Q: How can a binder grip a site where an exposed strand offers backbone hydrogen bonds, while the helices beside it mix hydrophobic side chains with lysines? The target is a Lactobacillus RelE/StbE family mRNA interferase toxin, from a type II toxin-antitoxin system, and the binder is a nanobody.

Target: MKQVEVYFSPTYKKELKKLKKKNYPIKLITQCLKAIIAQDNKILKKIKHHSLQGNWKGFNEFHPGRLSSNSNLNYDQWIVIYTFSKNKLILTLVSTGNHEILTKHKPKTLLNNKL

Starting nanobody: EVQLVESGGGVVQPGGSLRLSCAASGFTFSDYSMYWYRQAAGIERELIASILFDGDALYVDSVKGRFTISRDNSENTMYLQMNSLRAEDTGLYYCARPVNPNQAVSLNRGTPNVYWGQGTLVTVSS

Here is the predicted structure of the unmutated complex.
């Protein structure tokens, strides 16, 4: 696996700040990204990593909360959506929050011209 | 007029500690991830630690457990606490800020598109 650069969408940055204020274990996202880039299938299965369909074709989803050791907290609705440009080796984190993202946002808006 | 000014370098014995600072000006510091690189003689600059805009930190394996990156957004300053220093830690240490505020950190090798500070020299010698 060659170099992969990681970017945040502006929407992702806002959402991540909100989750941090709610004491979400946001460091788990970085662990997930390392596994995604390394293609560690054991971890990818654990975080329910998968490609999205329909209007979200070309995007991927994973559940960072699945890496949490704190079984008293339910993070199952917490997702991260990203896209990967294989030809540019760019991974863009586009949104994070609950599954309402998939109905509330449009994929083109999240990527916008700044990406 | 992005400015990054490193300080805190010096000469220490192996096993010693140093704390580096990077004073930033000319931009909204809290919007950016920030990086520490180092350059030993005859080697290209290497990323050693990153601190994301949200405060999450990443390290290369050679410094993990010995170095701690941190930031103080109210003082527009990034820090690198270096403990258990070794001779191989000798080099110029550079503070860096990505040009793009939406750039996280390279989780693999990458050619950086960054603003650089001037560097501060760390020498670890017995």

A: It has to satisfy polar groups while covering nonpolar ones. All structures and binding changes here are computed predictions, not laboratory measurements. Numbering runs sequentially along each chain, without an antibody scheme. Each nanobody mutant is made from and compared with the reference, the best design so far.

Q: In CDR3, Val105 only grazes target Val6. What does Val105→Phe do?

A: This mutant is expected to be a stronger binder and becomes the reference. Phe105 rests against target Val6, and their backbones hydrogen-bond. The larger side chain may help seat the loop along the strand.

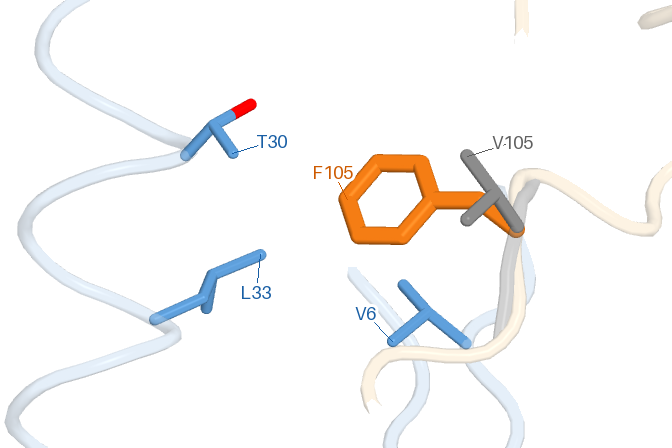
Val105→Phe, with the old side chain gray, the new one orange, and target Val6, Thr30 and Leu33 blue. Only one of the repeated predictions is pictured each time, with dashes for its possible hydrogen bonds; the text follows the consensus of the predictions, so the two can differ.

Q: What about Gln103→Phe with Leu107→Phe? Gln103 hydrogen-bonds to target Glu5 and touches Tyr7, while Leu107 has no consistent contact in this reference.

A: A much stronger binder is expected, and both substitutions carry forward. Phe103 lies against target Glu5 and Tyr7. Phe107 meets target Val6, Leu33, Lys34 and Ile37 and pairs with the backbone of Val4. Extra nonpolar burial probably helps, though neither ring can be credited separately.

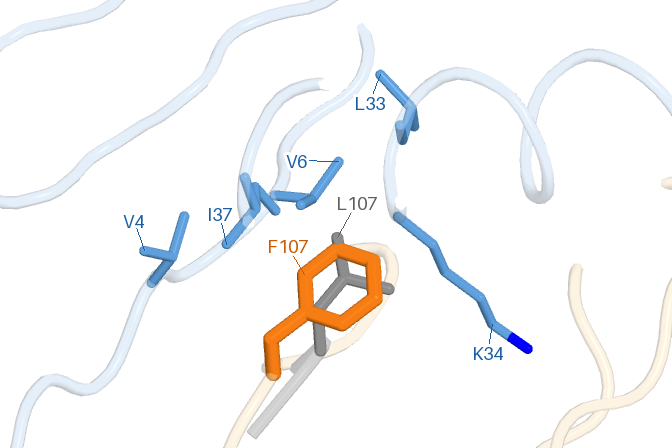
Leu107→Phe beside target Val4, Val6, Leu33, Lys34 and Ile37.

Q: Asn102 pairs with the backbone of target Phe8. Ala104 does so with target Val6 and touches both residues. How do Asn102→Asp and Ala104→Gly fare?

A: Predicted binding is about the same, so the reference stays. Both backbone pairings survive. Asp102 touches target Phe8 and Pro10 and forms a salt bridge with Lys13, while Gly104 loses alanine's packing. Gains and losses may cancel.

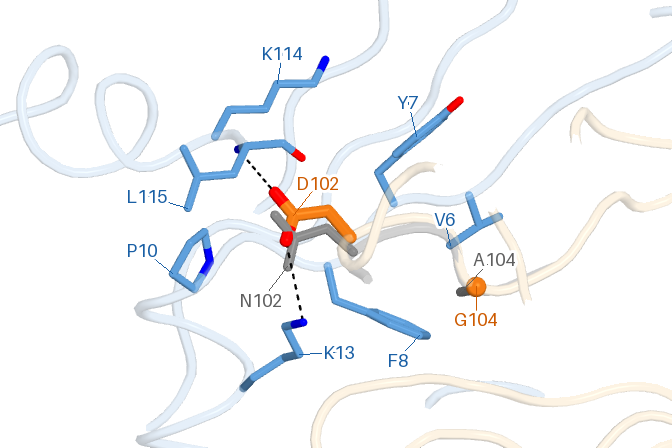
Asn102→Asp and Ala104→Gly near target Val6, Phe8, Pro10 and Lys13.

Q: In CDR2, Leu52 brushes target Phe8 and Thr30, and Leu58 leans on that threonine. What follows from Leu52→Ile with Leu58→Gly?

A: The mutant is expected to be a weaker binder. Ile52 packs against target Phe8, but Gly58 makes no lasting contact. Uncovering target Thr30, or loosening the nanobody's backbone with glycine, could be the cost.

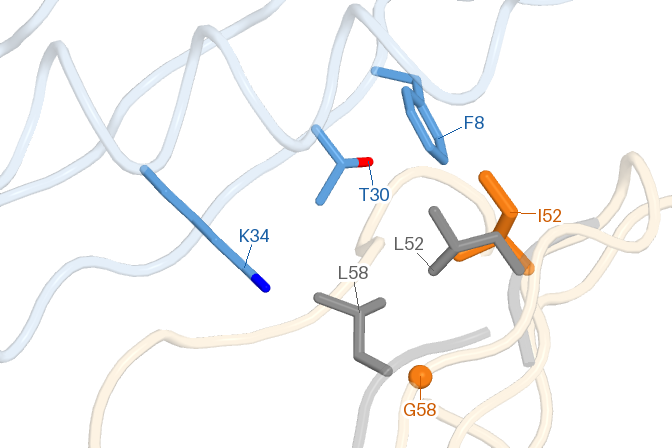
Leu52→Ile and Leu58→Gly with target Phe8, Thr30 and Lys34.

Q: And Asp56→Trp with Phe103→Leu? Asp56 touches target Lys27 and hydrogen-bonds to Thr30, while Phe103 spans target Glu5 and Tyr7.

A: That pair is expected to give a much weaker binder. Trp56 touches the same two residues without the hydrogen bond, and Leu103 keeps only target Tyr7. Phe107 also loses target Leu33. Either substitution could be responsible.

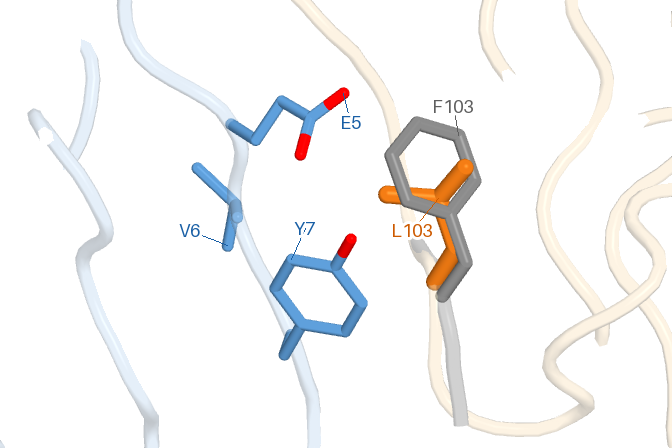
Phe103→Leu beside target Glu5, Val6 and Tyr7.

Q: Ser33 in CDR1 scarcely reaches target Phe8. What if Ser33→Trp accompanies Phe103→Tyr, at the ring covering target Glu5 and Tyr7?

A: A much weaker binder is expected. Trp33 packs against target Phe8 and Tyr103 keeps both partners, but Phe53 loses target Lys13 and Asp54 loses target Leu16. Tryptophan's bulk might displace CDR2, or the new hydroxyl might be poorly accommodated.

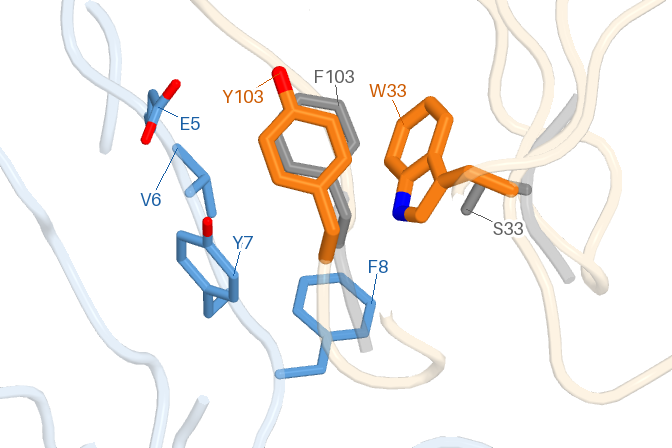
Phe103→Tyr and Ser33→Trp with target Glu5, Val6, Tyr7 and Phe8.

Q: Phe53 nestles among target Phe8, Lys13, Leu16 and Lys17. How does Phe53→Tyr do alongside Ser33→Lys, at the fringe of target Phe8?

A: This mutant is expected to be a weaker binder. Lys33 finds no steady partner. Tyr53 keeps target Phe8 and Lys13, hydrogen-bonding to the latter's backbone, but loses Leu16 and Lys17. New salt bridges from Asp54 and Asp56 to target Lys20 apparently cannot make up for the lost packing.

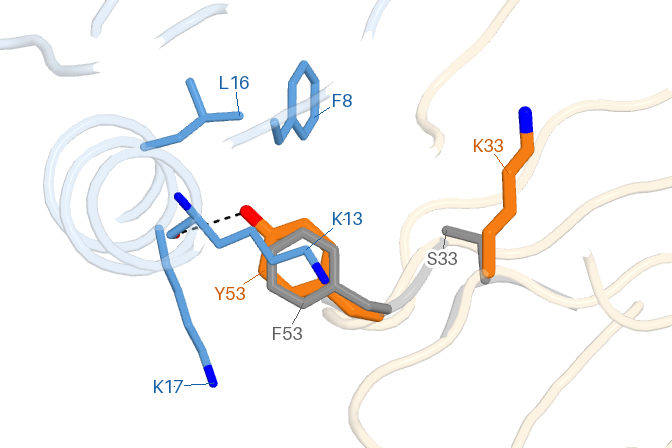
Phe53→Tyr and Ser33→Lys near target Phe8, Lys13, Leu16 and Lys17, with the old binder overlaid on the new pose.

Q: Does Leu58→Ile alone matter, given leucine's contact with target Thr30?

A: It is expected to be a comparable binder, and the reference is unchanged. Ile58 also touches target Thr30, suggesting that either aliphatic shape serves.

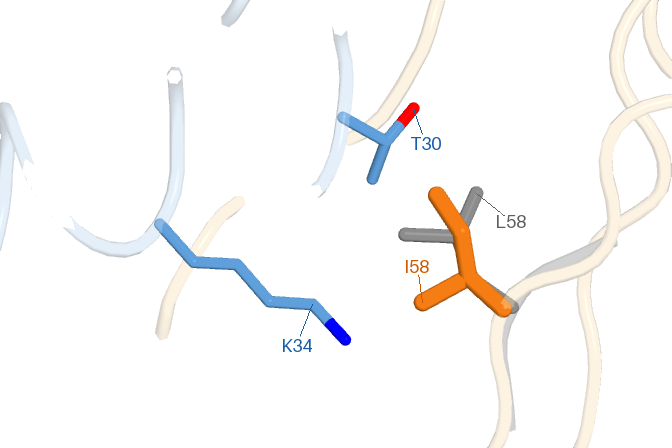
Leu58→Ile beside target Thr30 and Lys34.

Q: What of Leu52→Gly with Phe105→Pro? Leu52 skims target Phe8 and Thr30, and Phe105 has both packing and backbone pairing with target Val6.

A: The expectation is a much weaker binder. Gly52 has no stable contact, and Pro105 touches target Phe8 instead of Val6. Proline lacks an amide hydrogen to donate, and Phe107 also loses its backbone bond to target Val4. Disrupted strand pairing is a likely cause, although the glycine may contribute.

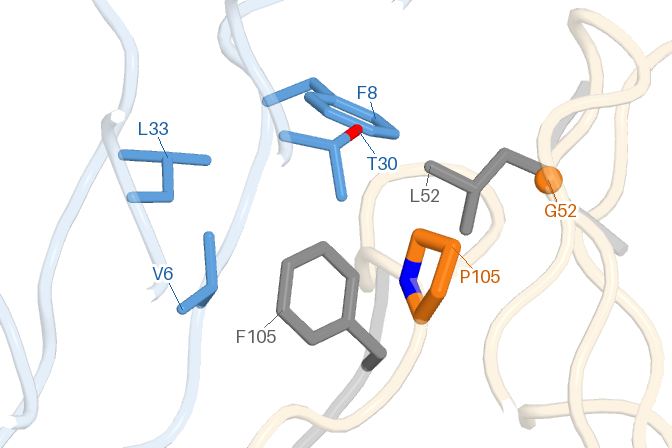
Phe105→Pro and Leu52→Gly with target Val6, Phe8, Thr30 and Leu33.

Q: Suppose Phe53→Arg joins Leu58→Tyr, replacing the ring amid target Phe8, Lys13, Leu16 and Lys17 and the leucine on target Thr30?

A: It is expected to be a much weaker binder. No reliable arrangement of the complex emerges, so the new contacts are unknown. A positive charge in a nonpolar patch flanked by lysines is plausibly unfavorable, but its effect cannot be separated from the tyrosine's.

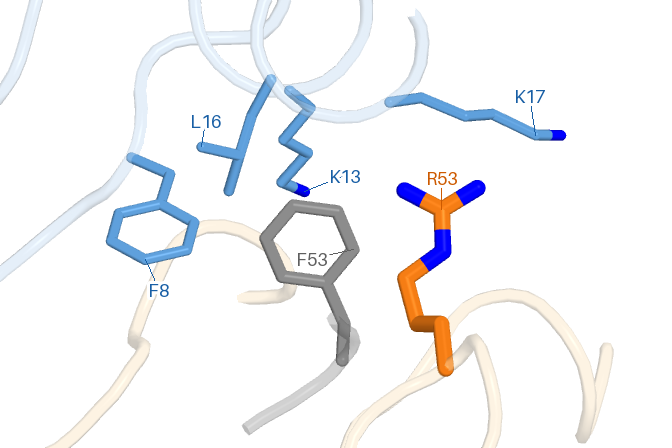
Phe53→Arg with target Phe8, Lys13, Leu16 and Lys17.

Q: Asp54 touches target Leu16 and Ile26, and its backbone hydrogen-bonds to Lys20. Ala104 sits against target Val6 and Phe8. What do Asp54→Ser and Ala104→Gly give?

A: This mutant is expected to be a stronger binder and becomes the reference. Both positions keep their backbone bonds but shed their packing. Meanwhile, Phe53 gains target Tyr12, and Asn102 packs against target Phe8 and Pro10. Smaller residues may let their neighbors settle closer. Gly104 brought no net gain alongside Asp102, so the serine may matter, but neither substitution is isolated.

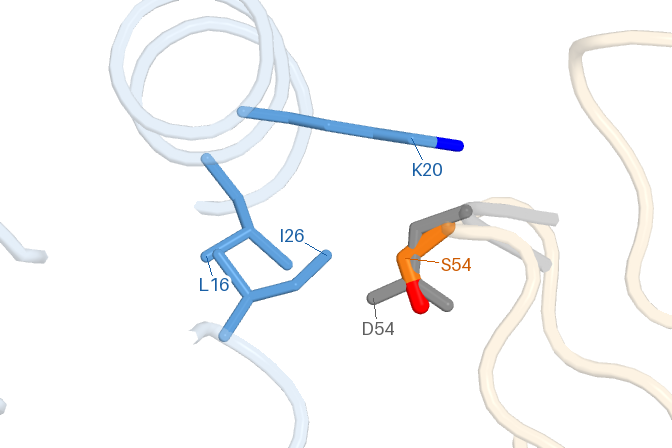
Asp54→Ser beside target Leu16, Lys20 and Ile26.

Q: Phe107 now contacts target Met1, Val6, Leu33, Lys34 and Ile37, while Arg109 just brushes target Gln3. How about Phe107→Asp with Arg109→Tyr?

A: A binder of similar strength is expected, so the reference stands. Asp107 retains backbone pairing with target Val4, adds a hydrogen bond to that backbone, and touches target Gln3, Val4 and Ile37. Tyr109 has no persistent contact. Polar bonding may compensate for the missing ring.

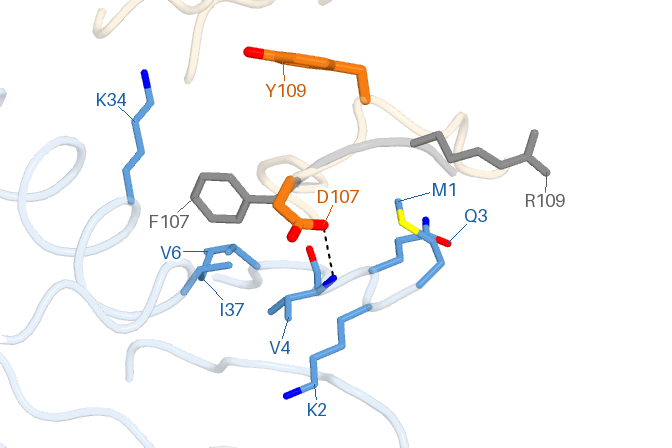
Phe107→Asp and Arg109→Tyr near target Met1, Gln3, Val4, Val6 and Ile37.

Q: And Phe107→Leu at that same patch, together with Asn102→Gly, where asparagine lies against target Phe8 and Pro10?

A: Here a much weaker binder is expected. Backbone pairing persists at both positions, but Gly102 loses its packing and Leu107 packs only against target Ile37. Unlike aspartate, leucine adds no hydrogen bond in exchange, and glycine may also loosen the loop.

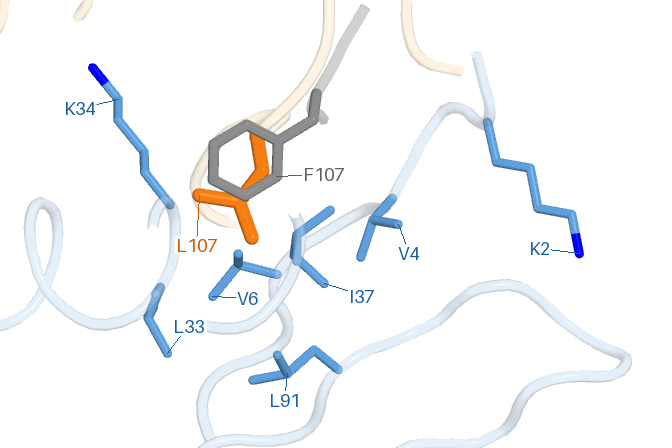
Phe107→Leu with target Val4, Val6, Leu33, Lys34 and Ile37.

Q: What happens with Phe53→Ala and Phe103→Ile? The first ring touches target Phe8, Tyr12, Lys13, Leu16 and Lys17, the second target Glu5 and Tyr7.

A: The mutant is expected to be a much weaker binder. Its placement is too uncertain for contacts to explain this, though removing both rings plausibly costs each loop an anchor.

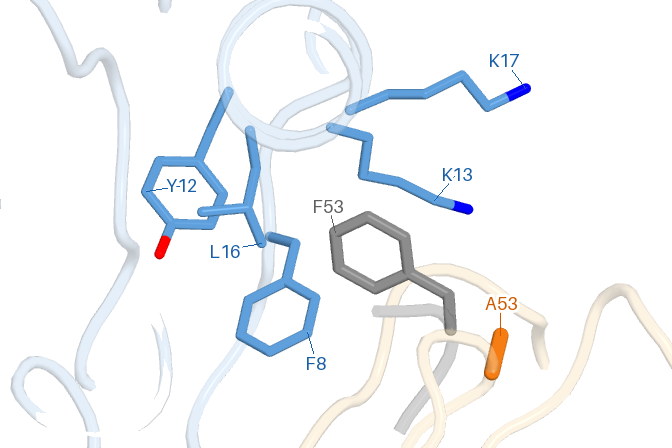
Phe53→Ala among target Phe8, Tyr12, Lys13, Leu16 and Lys17.

Q: What if Phe53→Gln, in that same hollow, comes with Ser54→Tyr, where serine's backbone bonds to target Lys20?

A: A weaker binder is expected. Gln53 retains only target Phe8. Tyr54 keeps the backbone bond, covers target Leu16, Lys17, Lys20 and Ile26, and hydrogen-bonds to the backbone of Lys13. The nanobody's Asp31 loses its salt bridge to target Lys17. Tyrosine may partly replace the missing ring from next door.

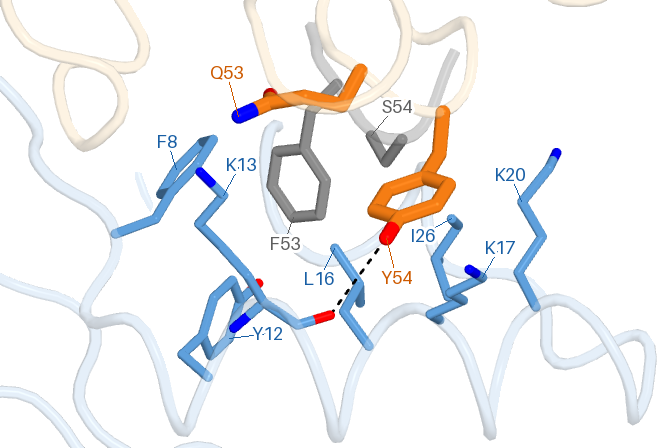
Ser54→Tyr and Phe53→Gln with target Phe8, Lys13, Leu16, Lys17, Lys20 and Ile26.

Q: Which design ranks best overall?

A: The one carrying Asp54→Ser, Gln103→Phe, Ala104→Gly, Val105→Phe and Leu107→Phe. It is expected to be a much stronger binder than the start, with a confidently predicted interface.

Its sequence: EVQLVESGGGVVQPGGSLRLSCAASGFTFSDYSMYWYRQAAGIERELIASILFSGDALYVDSVKGRFTISRDNSENTMYLQMNSLRAEDTGLYYCARPVNPNFGFSFNRGTPNVYWGQGTLVTVSS

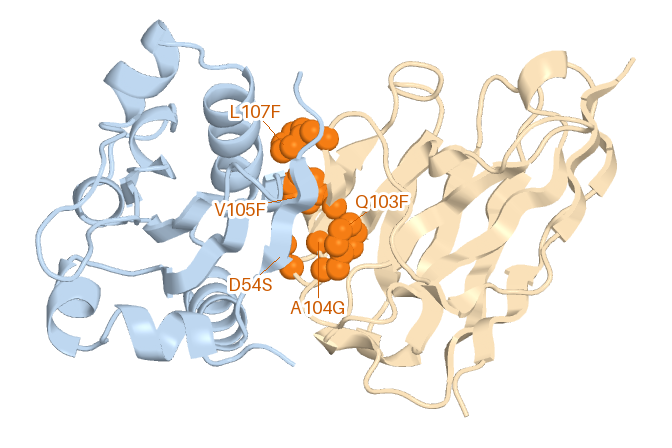
The whole final complex, with the target pale blue, the binder pale orange and side chains that differ from the start as orange spheres.

Q: What does this target want from a binder?

A: The predictions favor a CDR3 that pairs with the target's strand, using the backbones of positions 102, 104, 105 and 107 against target Phe8, Val6 and Val4. They favor phenylalanine at 103 over target Glu5 and Tyr7, and at 105 and 107 against target Val6 and Leu33, although aspartate at 107 is tolerated alongside Tyr109.

In CDR2, they favor Phe53 between target Phe8 and the neighboring helix, with Asp56 hydrogen-bonding to target Thr30 and leucine or isoleucine at 58 covering it. Small residues at 54 and 104 do well together.

They disfavor proline in the paired strand, replacing Phe53 or Phe103, large residues at nanobody position 33, and glycine at 52, 58 or 102. Those cautions all come from double mutants, so the blame on any single substitution remains an inference.